Q: The target is a host attachment protein from Acetobacteraceae.

Target sequence: MPKKRPVVWVAIADGEHARVVAPTAVRHQFATRIAIDSVTAHKRAAELGGDRPGRVFESATTARHAVVPKNDPHELAKRKFVSEVARTLNEHAQQNAFDRLVLVAPSRTLHDLREELGPQAAAKVVGMVAKDLTGVKDNELPPHLAEWWVPPPGEFP

Starting minibinder: MKEYEEMTKEEKSKRVVEIIDYMMDRYKKLGRDENARMAYYFYLNIMFDEIEENSKAFDVLSELFDKAETASLKTLIKLRDKLKAAL

A model of the two together, with the target as the first chain:
Amino acid sequence: MPKKRPVVWVAIADGEHARVVAPTAVRHQFATRIAIDSVTAHKRAAELGGDRPGRVFESATTARHAVVPKNDPHELAKRKFVSEVARTLNEHAQQNAFDRLVLVAPSRTLHDLREELGPQAAAKVVGMVAKDLTGVKDNELPPHLAEWWVPPPGEFP
Amino acid sequence: MKEYEEMTKEEKSKRVVEIIDYMMDRYKKLGRDENARMAYYFYLNIMFDEIEENSKAFDVLSELFDKAETASLKTLIKLRDKLKAAL
């Protein structure tokens, strides 16, 4: 029975963008394996703002203001996007697409992801990095991970 | 035709020894600190590039991967020595 090479994924996310990167055959380089599109989340936020005049009107005067509102369409879209990221990671974990997972996201997004990761994905998490690196190109990632990702001698591109 | 890009088996084995010794040195200093843990998995991943999938060394490295979070330093050292012997 041949053994499968273990797979390590790094999920990089914020409330609007996410991708999964993995090491490549070029040592210490990362390449994107999955990109998660936030266009639907932004589009739905605009539609919700325009399509919800009656609901907002109904809740304006009562105890609903006592709850920190989730009425902001932008914040609802971010929360929904993070849920979609978690769902994607959960599906791939169930398929054994990866064996270990590192999460890289702002602290709020890390918190939200951890709440929604299922047991299979959560058991594979080996590290969390509280940074927003969604804007960082794949080939520029290593310096931003340097506190944790210290390559052995002779492994620099 | 073949150049520095294609390493011999002996060169790959020497590289694996360098990396596992580096990893163990970091483990002795840092243990299983959350940030250091991430690095161990990347060192292991790099070593898999240098080892044939149907080899005894591959099986040992797979065991190291599975046990990186749970095994004692003494056990990890034994697995490192076993890896070196299988190369």

A: All structures and changes in binding here are predictions, not measurements.

Q: In the first trial, is the binder mutation Ala39Leu favourable for binding?

A: No, it is predicted to be highly unfavourable. Ala39, in helix 2, just grazes the target's Trp148 and Trp149, and with leucine no reliable complex emerges. There is probably too little room for the larger side chain.

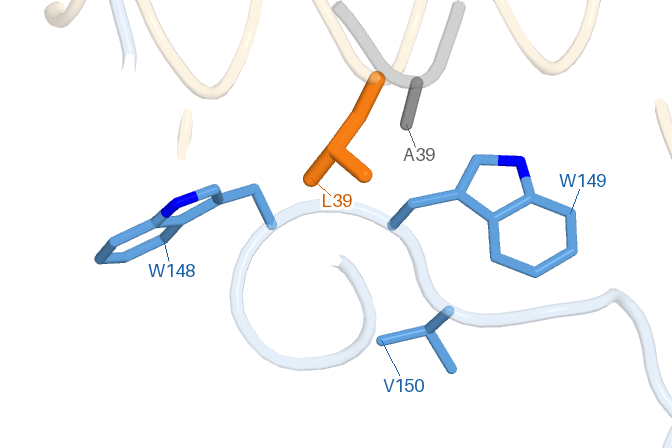
Ala39Leu, with the old side chain gray, the new one orange, and target Trp148, Trp149 and Val150 blue. The close-ups each come from a single predicted structure, whose polar contacts are dashed; the discussion ignores those that don't recur across predictions.

Q: Would Tyr43Leu with Phe65Asp make the starting design a stronger or weaker binder?

A: Much weaker, by prediction. Tyr43 in helix 2 lies against target Val150 and Pro152 and hydrogen-bonds to the Val150 backbone. Phe65 in helix 3 nestles among target Pro6, Val8, Asp99 and Arg100. The variant cannot be placed with confidence. Burying a charge near Asp99 may be costly, but either mutation could be responsible.

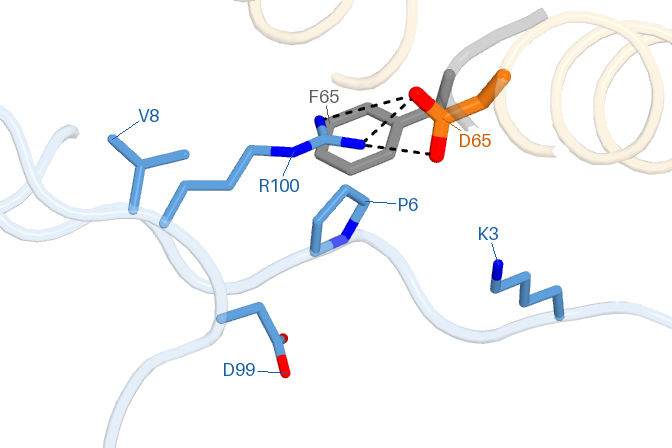
Phe65Asp, with target Pro6, Val8, Asp99 and Arg100.

Q: Give a verdict on Met7Ala, Asn35Leu and Tyr41Gln together: tighter, looser or the same?

A: Far looser in the prediction, with no convincing binding mode. The binder's loop residue Met7 only brushes target Arg27. In helix 2, Asn35 rests on target Trp148, while Tyr41 covers target Val126 and Arg100 and hydrogen-bonds to the latter. The helix contacts seem the greater loss, though this trial cannot separate the mutations.

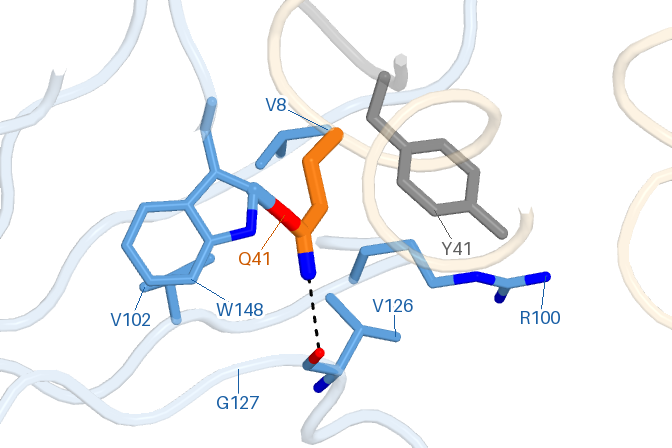
Tyr41Gln, with target Arg100, Val102 and Val126.

Q: Is Tyr43Ser alone a favourable change?

A: No, it is predicted to be unfavourable. Serine keeps neither the tyrosine's hydrogen bond nor its packing against target Val150 and Pro152, presumably because it is too short. Gains elsewhere, including a salt bridge from binder Asp66 to target Lys3, do not compensate.

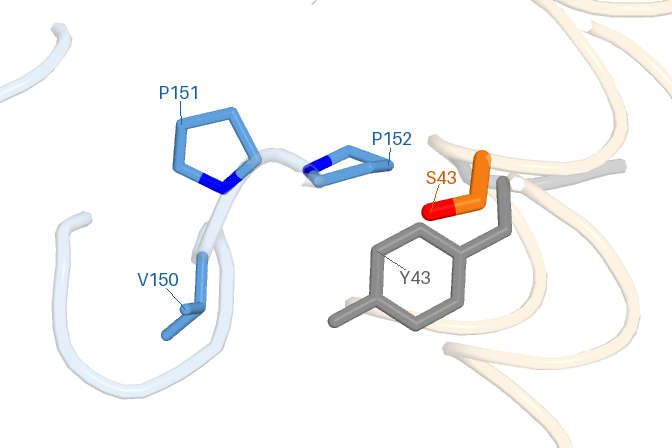
Tyr43Ser, with target Val150, Pro151 and Pro152.

Q: Would Tyr43Val, Asp49Trp and Phe65Tyr give a stronger or weaker binder?

A: A much weaker one is expected, so the starting design remains the best design so far. The binder gives up its ring at 43 and the salt bridge from Asp49, in helix 2, to target Arg5, and adds a hydroxyl to the closely packed ring at 65. No dependable structure shows which matters most.

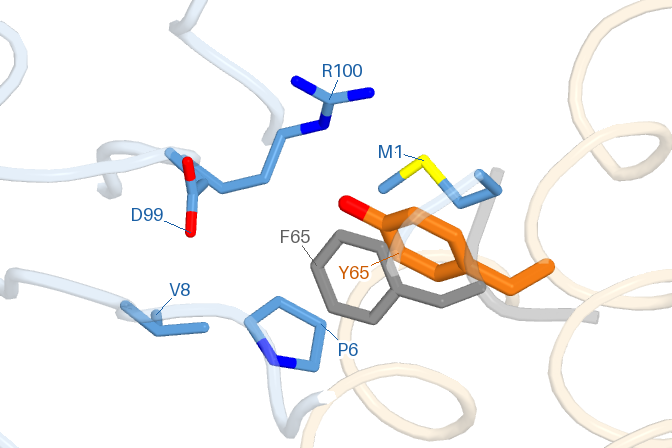
Phe65Tyr, with target Pro6, Val8, Asp99 and Arg100.

Q: What is the verdict on Asp66Ala: tighter, looser or the same?

A: Tighter, as modelled, and it is carried forward. Both side chains at this helix 3 position only skim target Arg100, so the local contacts do not explain the gain. Elsewhere, binder Ala39 settles against target Trp149 and binder Ile46 against target Glu155, while binder Phe42 leaves target Val8.

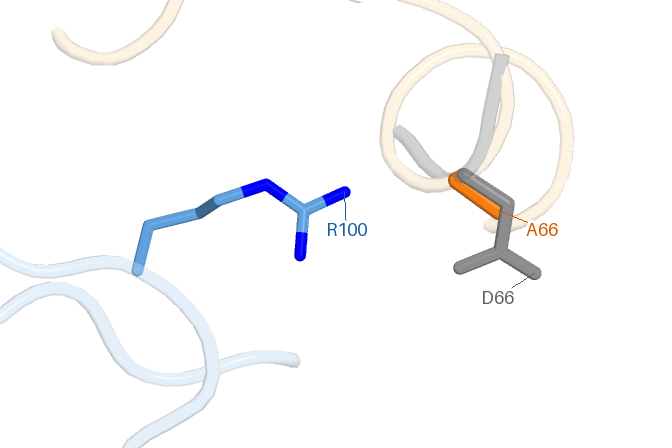
Asp66Ala, with target Arg100.

Q: Is it favourable to add Arg15Tyr, Asn45Asp and Ile46Glu?

A: Yes, the prediction is favourable, and all three are kept. In helix 1, Arg15 has a salt bridge to target Glu155 and a hydrogen bond to the target's Pro153 backbone, but sits near the like charge of target Arg27. Tyrosine instead lies against target Pro152, Pro153 and Phe156 and hydrogen-bonds to the Pro151 backbone.

In helix 2, Asp45 turns the asparagine's side-chain hydrogen bond with target Arg5 into a salt bridge. Glu46 trades the isoleucine's contact with target Glu155 for packing against target Val150 and a salt bridge to Arg27. Better charge matching plausibly helps, though no single mutation can take the credit.

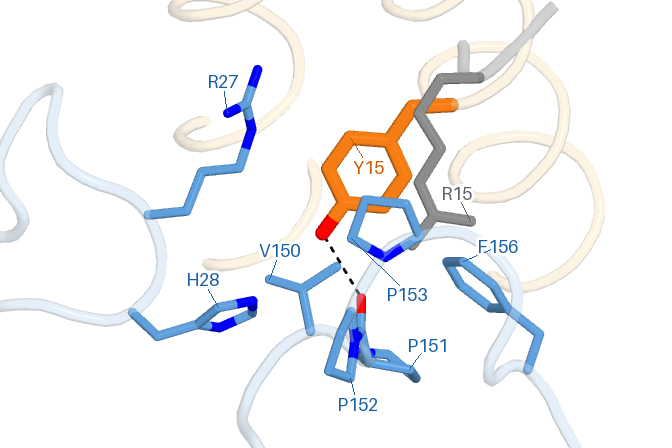
Arg15Tyr, with target Arg27, Pro151, Pro152, Pro153 and Phe156.

Q: With Arg37Met and Asp49Asn added, is the binder stronger or weaker?

A: Stronger, by prediction, making this the best design so far. In helix 2, Arg37 presses on target Val126 and hydrogen-bonds to the Val125 backbone, whereas methionine hardly reaches Val126. Asn49 replaces the salt bridge to target Arg5 with a hydrogen bond, stays against target Ala25 and also bonds to the Thr24 backbone. Elsewhere, binder Arg26 now bonds to the target's Glu147 backbone, and binder Glu69 pairs with target Arg100. Together these gains may outweigh the losses.

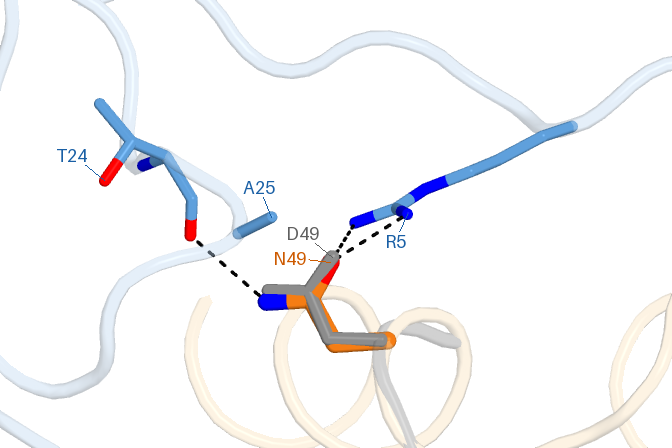
Asp49Asn, with target Arg5, Thr24 and Ala25.

Q: Tighter, looser or the same with Tyr15Arg, Glu34Ser and Phe65Tyr?

A: Looser, as computed. Arg15 is again close to target Arg27 and keeps only Pro153 of the tyrosine's partners. Ser34, in helix 2, largely loses the glutamate's contact with target Val126. Tyr65 holds target Pro6 but lets go of Val8, Asp99 and Arg100, suggesting that the hydroxyl fits poorly. Each could contribute.

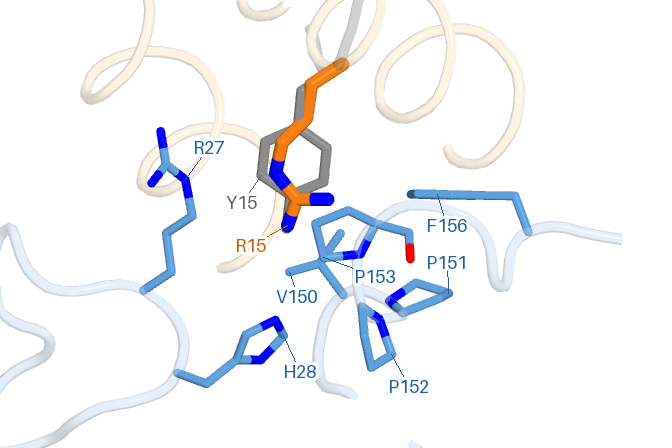
Tyr15Arg, with target Arg27, Pro151, Pro153 and Phe156.

Q: Are Tyr15Phe, Phe48Trp and Glu69Asp favourable together?

A: No, they are predicted to be very unfavourable. Phe15 still lies against target Pro153 and Phe156 but has no hydroxyl to bond to the Pro151 backbone. Trp48, in helix 2, touches target Arg5 and Pro6 as phenylalanine does, and Asp69, in a loop, keeps the salt bridge to target Arg100. The missing hydrogen bond may matter, but the contacts only partly explain so large a drop.

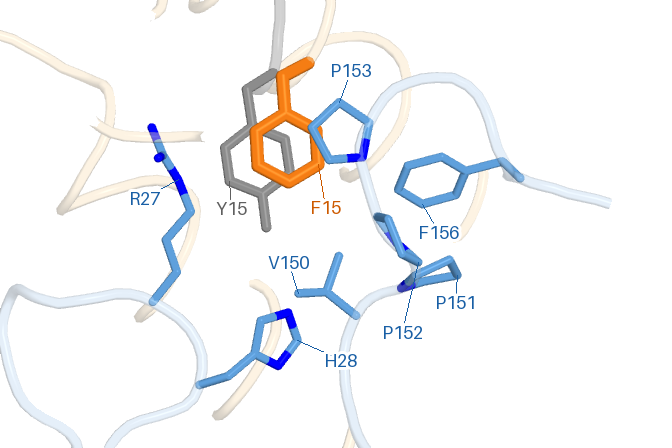
Tyr15Phe, with target Val150, Pro151, Pro153 and Phe156.

Q: Would Met7Ser, Ile19Asp and Asn35Leu strengthen or weaken binding?

A: They are expected to weaken it greatly. In the best design so far, Met7 touches target Arg27 and Pro153, Ile19 in helix 1 meets target Val150 and Phe156, and Asn35 hydrogen-bonds to the target's Met128 backbone. Aspartate probably suits those nonpolar neighbours poorly, and leucine's side chain cannot hydrogen-bond, but the variant yields no trustworthy complex to check this against.

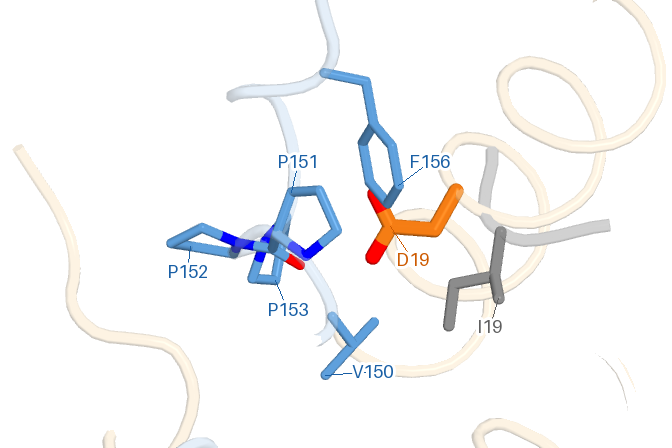
Ile19Asp laid onto the earlier design's pose, with target Val150 and Phe156.

Q: What is the verdict on Glu18Pro, Asn35Ser and Phe65Tyr?

A: Far looser binding is predicted, with no settled arrangement on the target. Glu18 rests on target Phe156 and hydrogen-bonds to the Gly154 backbone. Proline would remove that bond and may distort helix 1. Ser35 may fall short of target Met128, and Tyr65 again brings a hydroxyl near target Val8, so the cause is uncertain.

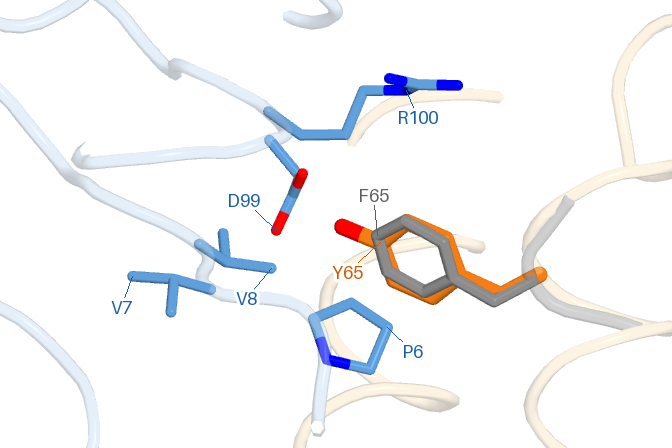
Phe65Tyr laid onto the earlier design's pose, with target Pro6, Val8, Asp99 and Arg100.

Q: Is Asn35Ala with Glu69Lys a favourable change?

A: No, it is modelled as unfavourable. Ala35 loses the bond to target Met128 and most of the contact with Trp148. Lys69 cannot pair with target Arg100, which probably repels it, and only grazes target Ala123 and Val125. Either loss could account for the result.

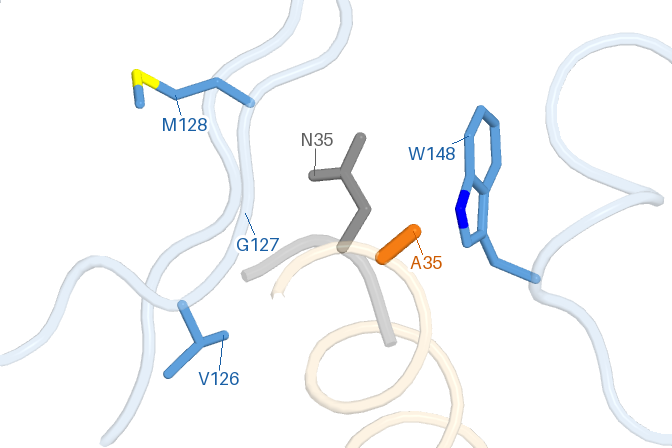
Asn35Ala, with target Met128 and Trp148.

Q: Would you call the binder stronger or weaker with Tyr22Lys and Arg26Asp?

A: Much weaker, by prediction. Tyr22 lies against target Pro151, Phe156 and Pro157, and Arg26 bonds to the target's Glu147 backbone. Neither replacement keeps a lasting contact. The binder's Tyr15 and Glu18 also lose their hydrogen bonds, suggesting that the disturbance spreads along helix 1, which carries all these positions.

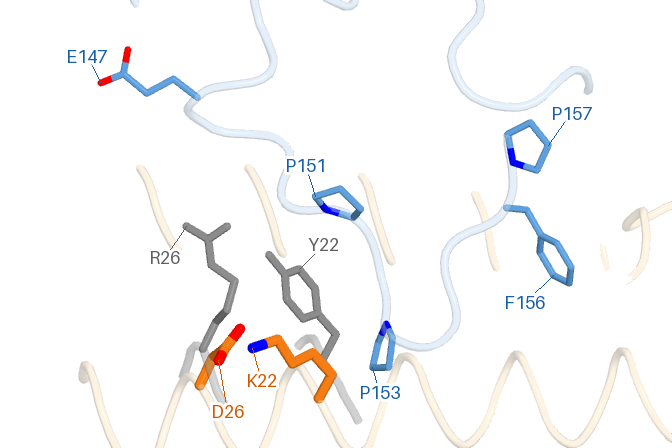
Tyr22Lys and Arg26Asp, with target Glu147, Pro151, Phe156 and Pro157.

Q: And Tyr22Asp alone: tighter, looser or the same?

A: Far looser, as computed. Aspartate keeps target Phe156 but loses Pro151 and Pro157. Farther away, binder Asn49 loses its bond to target Thr24, and binder Glu50 its salt bridge to target Arg27. This proline-rich surface seems to suit an aromatic ring better than a charge of either sign.

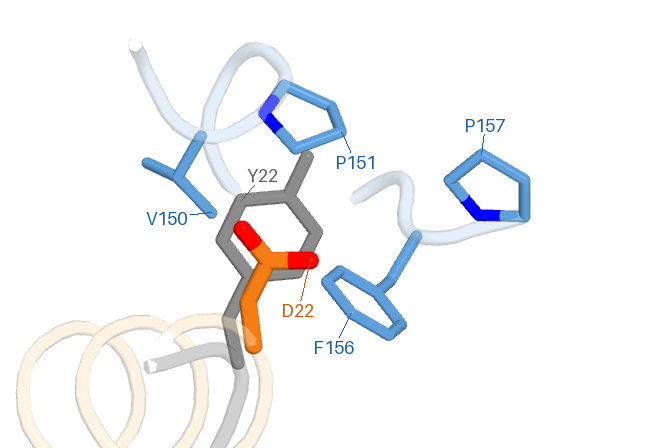
Tyr22Asp, with target Pro151, Phe156 and Pro157.

Q: Which design is best overall?

A: The one carrying Arg15Tyr, Arg37Met, Asn45Asp, Ile46Glu, Asp49Asn and Asp66Ala. It is predicted to bind far better than the start, with a confidently modelled interface.

Final sequence: MKEYEEMTKEEKSKYVVEIIDYMMDRYKKLGRDENAMMAYYFYLDEMFNEIEENSKAFDVLSELFAKAETASLKTLIKLRDKLKAAL

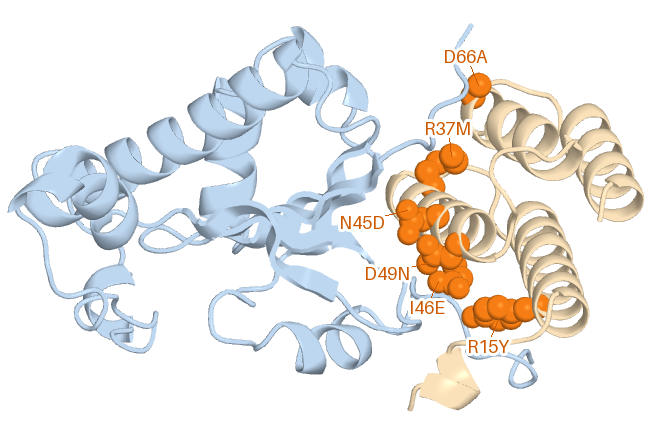
The final complex, with the target pale blue, the binder pale orange and the mutated side chains as orange spheres.

Q: What does this target want from a binder?

A: The predictions favour aromatic and nonpolar side chains along the target's proline-rich tail, supplied by binder Tyr15, Ile19, Tyr22 and Tyr43. Single mutations support the last two most directly. They also favour a small residue at binder position 39, beside the target's tryptophans. Binder Met38, Tyr41, Phe42 and Phe65 cover the target's strands, though positions 38 and 42 are never varied.

Around this packing, the favoured design sets acids against target arginines: Asp45 against Arg5, Glu46 and Glu50 against Arg27, and Glu69 against Arg100. It also hydrogen-bonds to the target backbone through binder Tyr15, Glu18, Arg26, Asn35 and Asn49. Not every acid is needed, as binder positions 49 and 66 show.

The predictions argue against leucine at binder position 39, serine at 43 and aspartate at 22. Less certainly, since these changes come only in combinations, they disfavour replacing Tyr15, Asn35 or Phe65, placing a charge at 19, or reversing the charge at 69.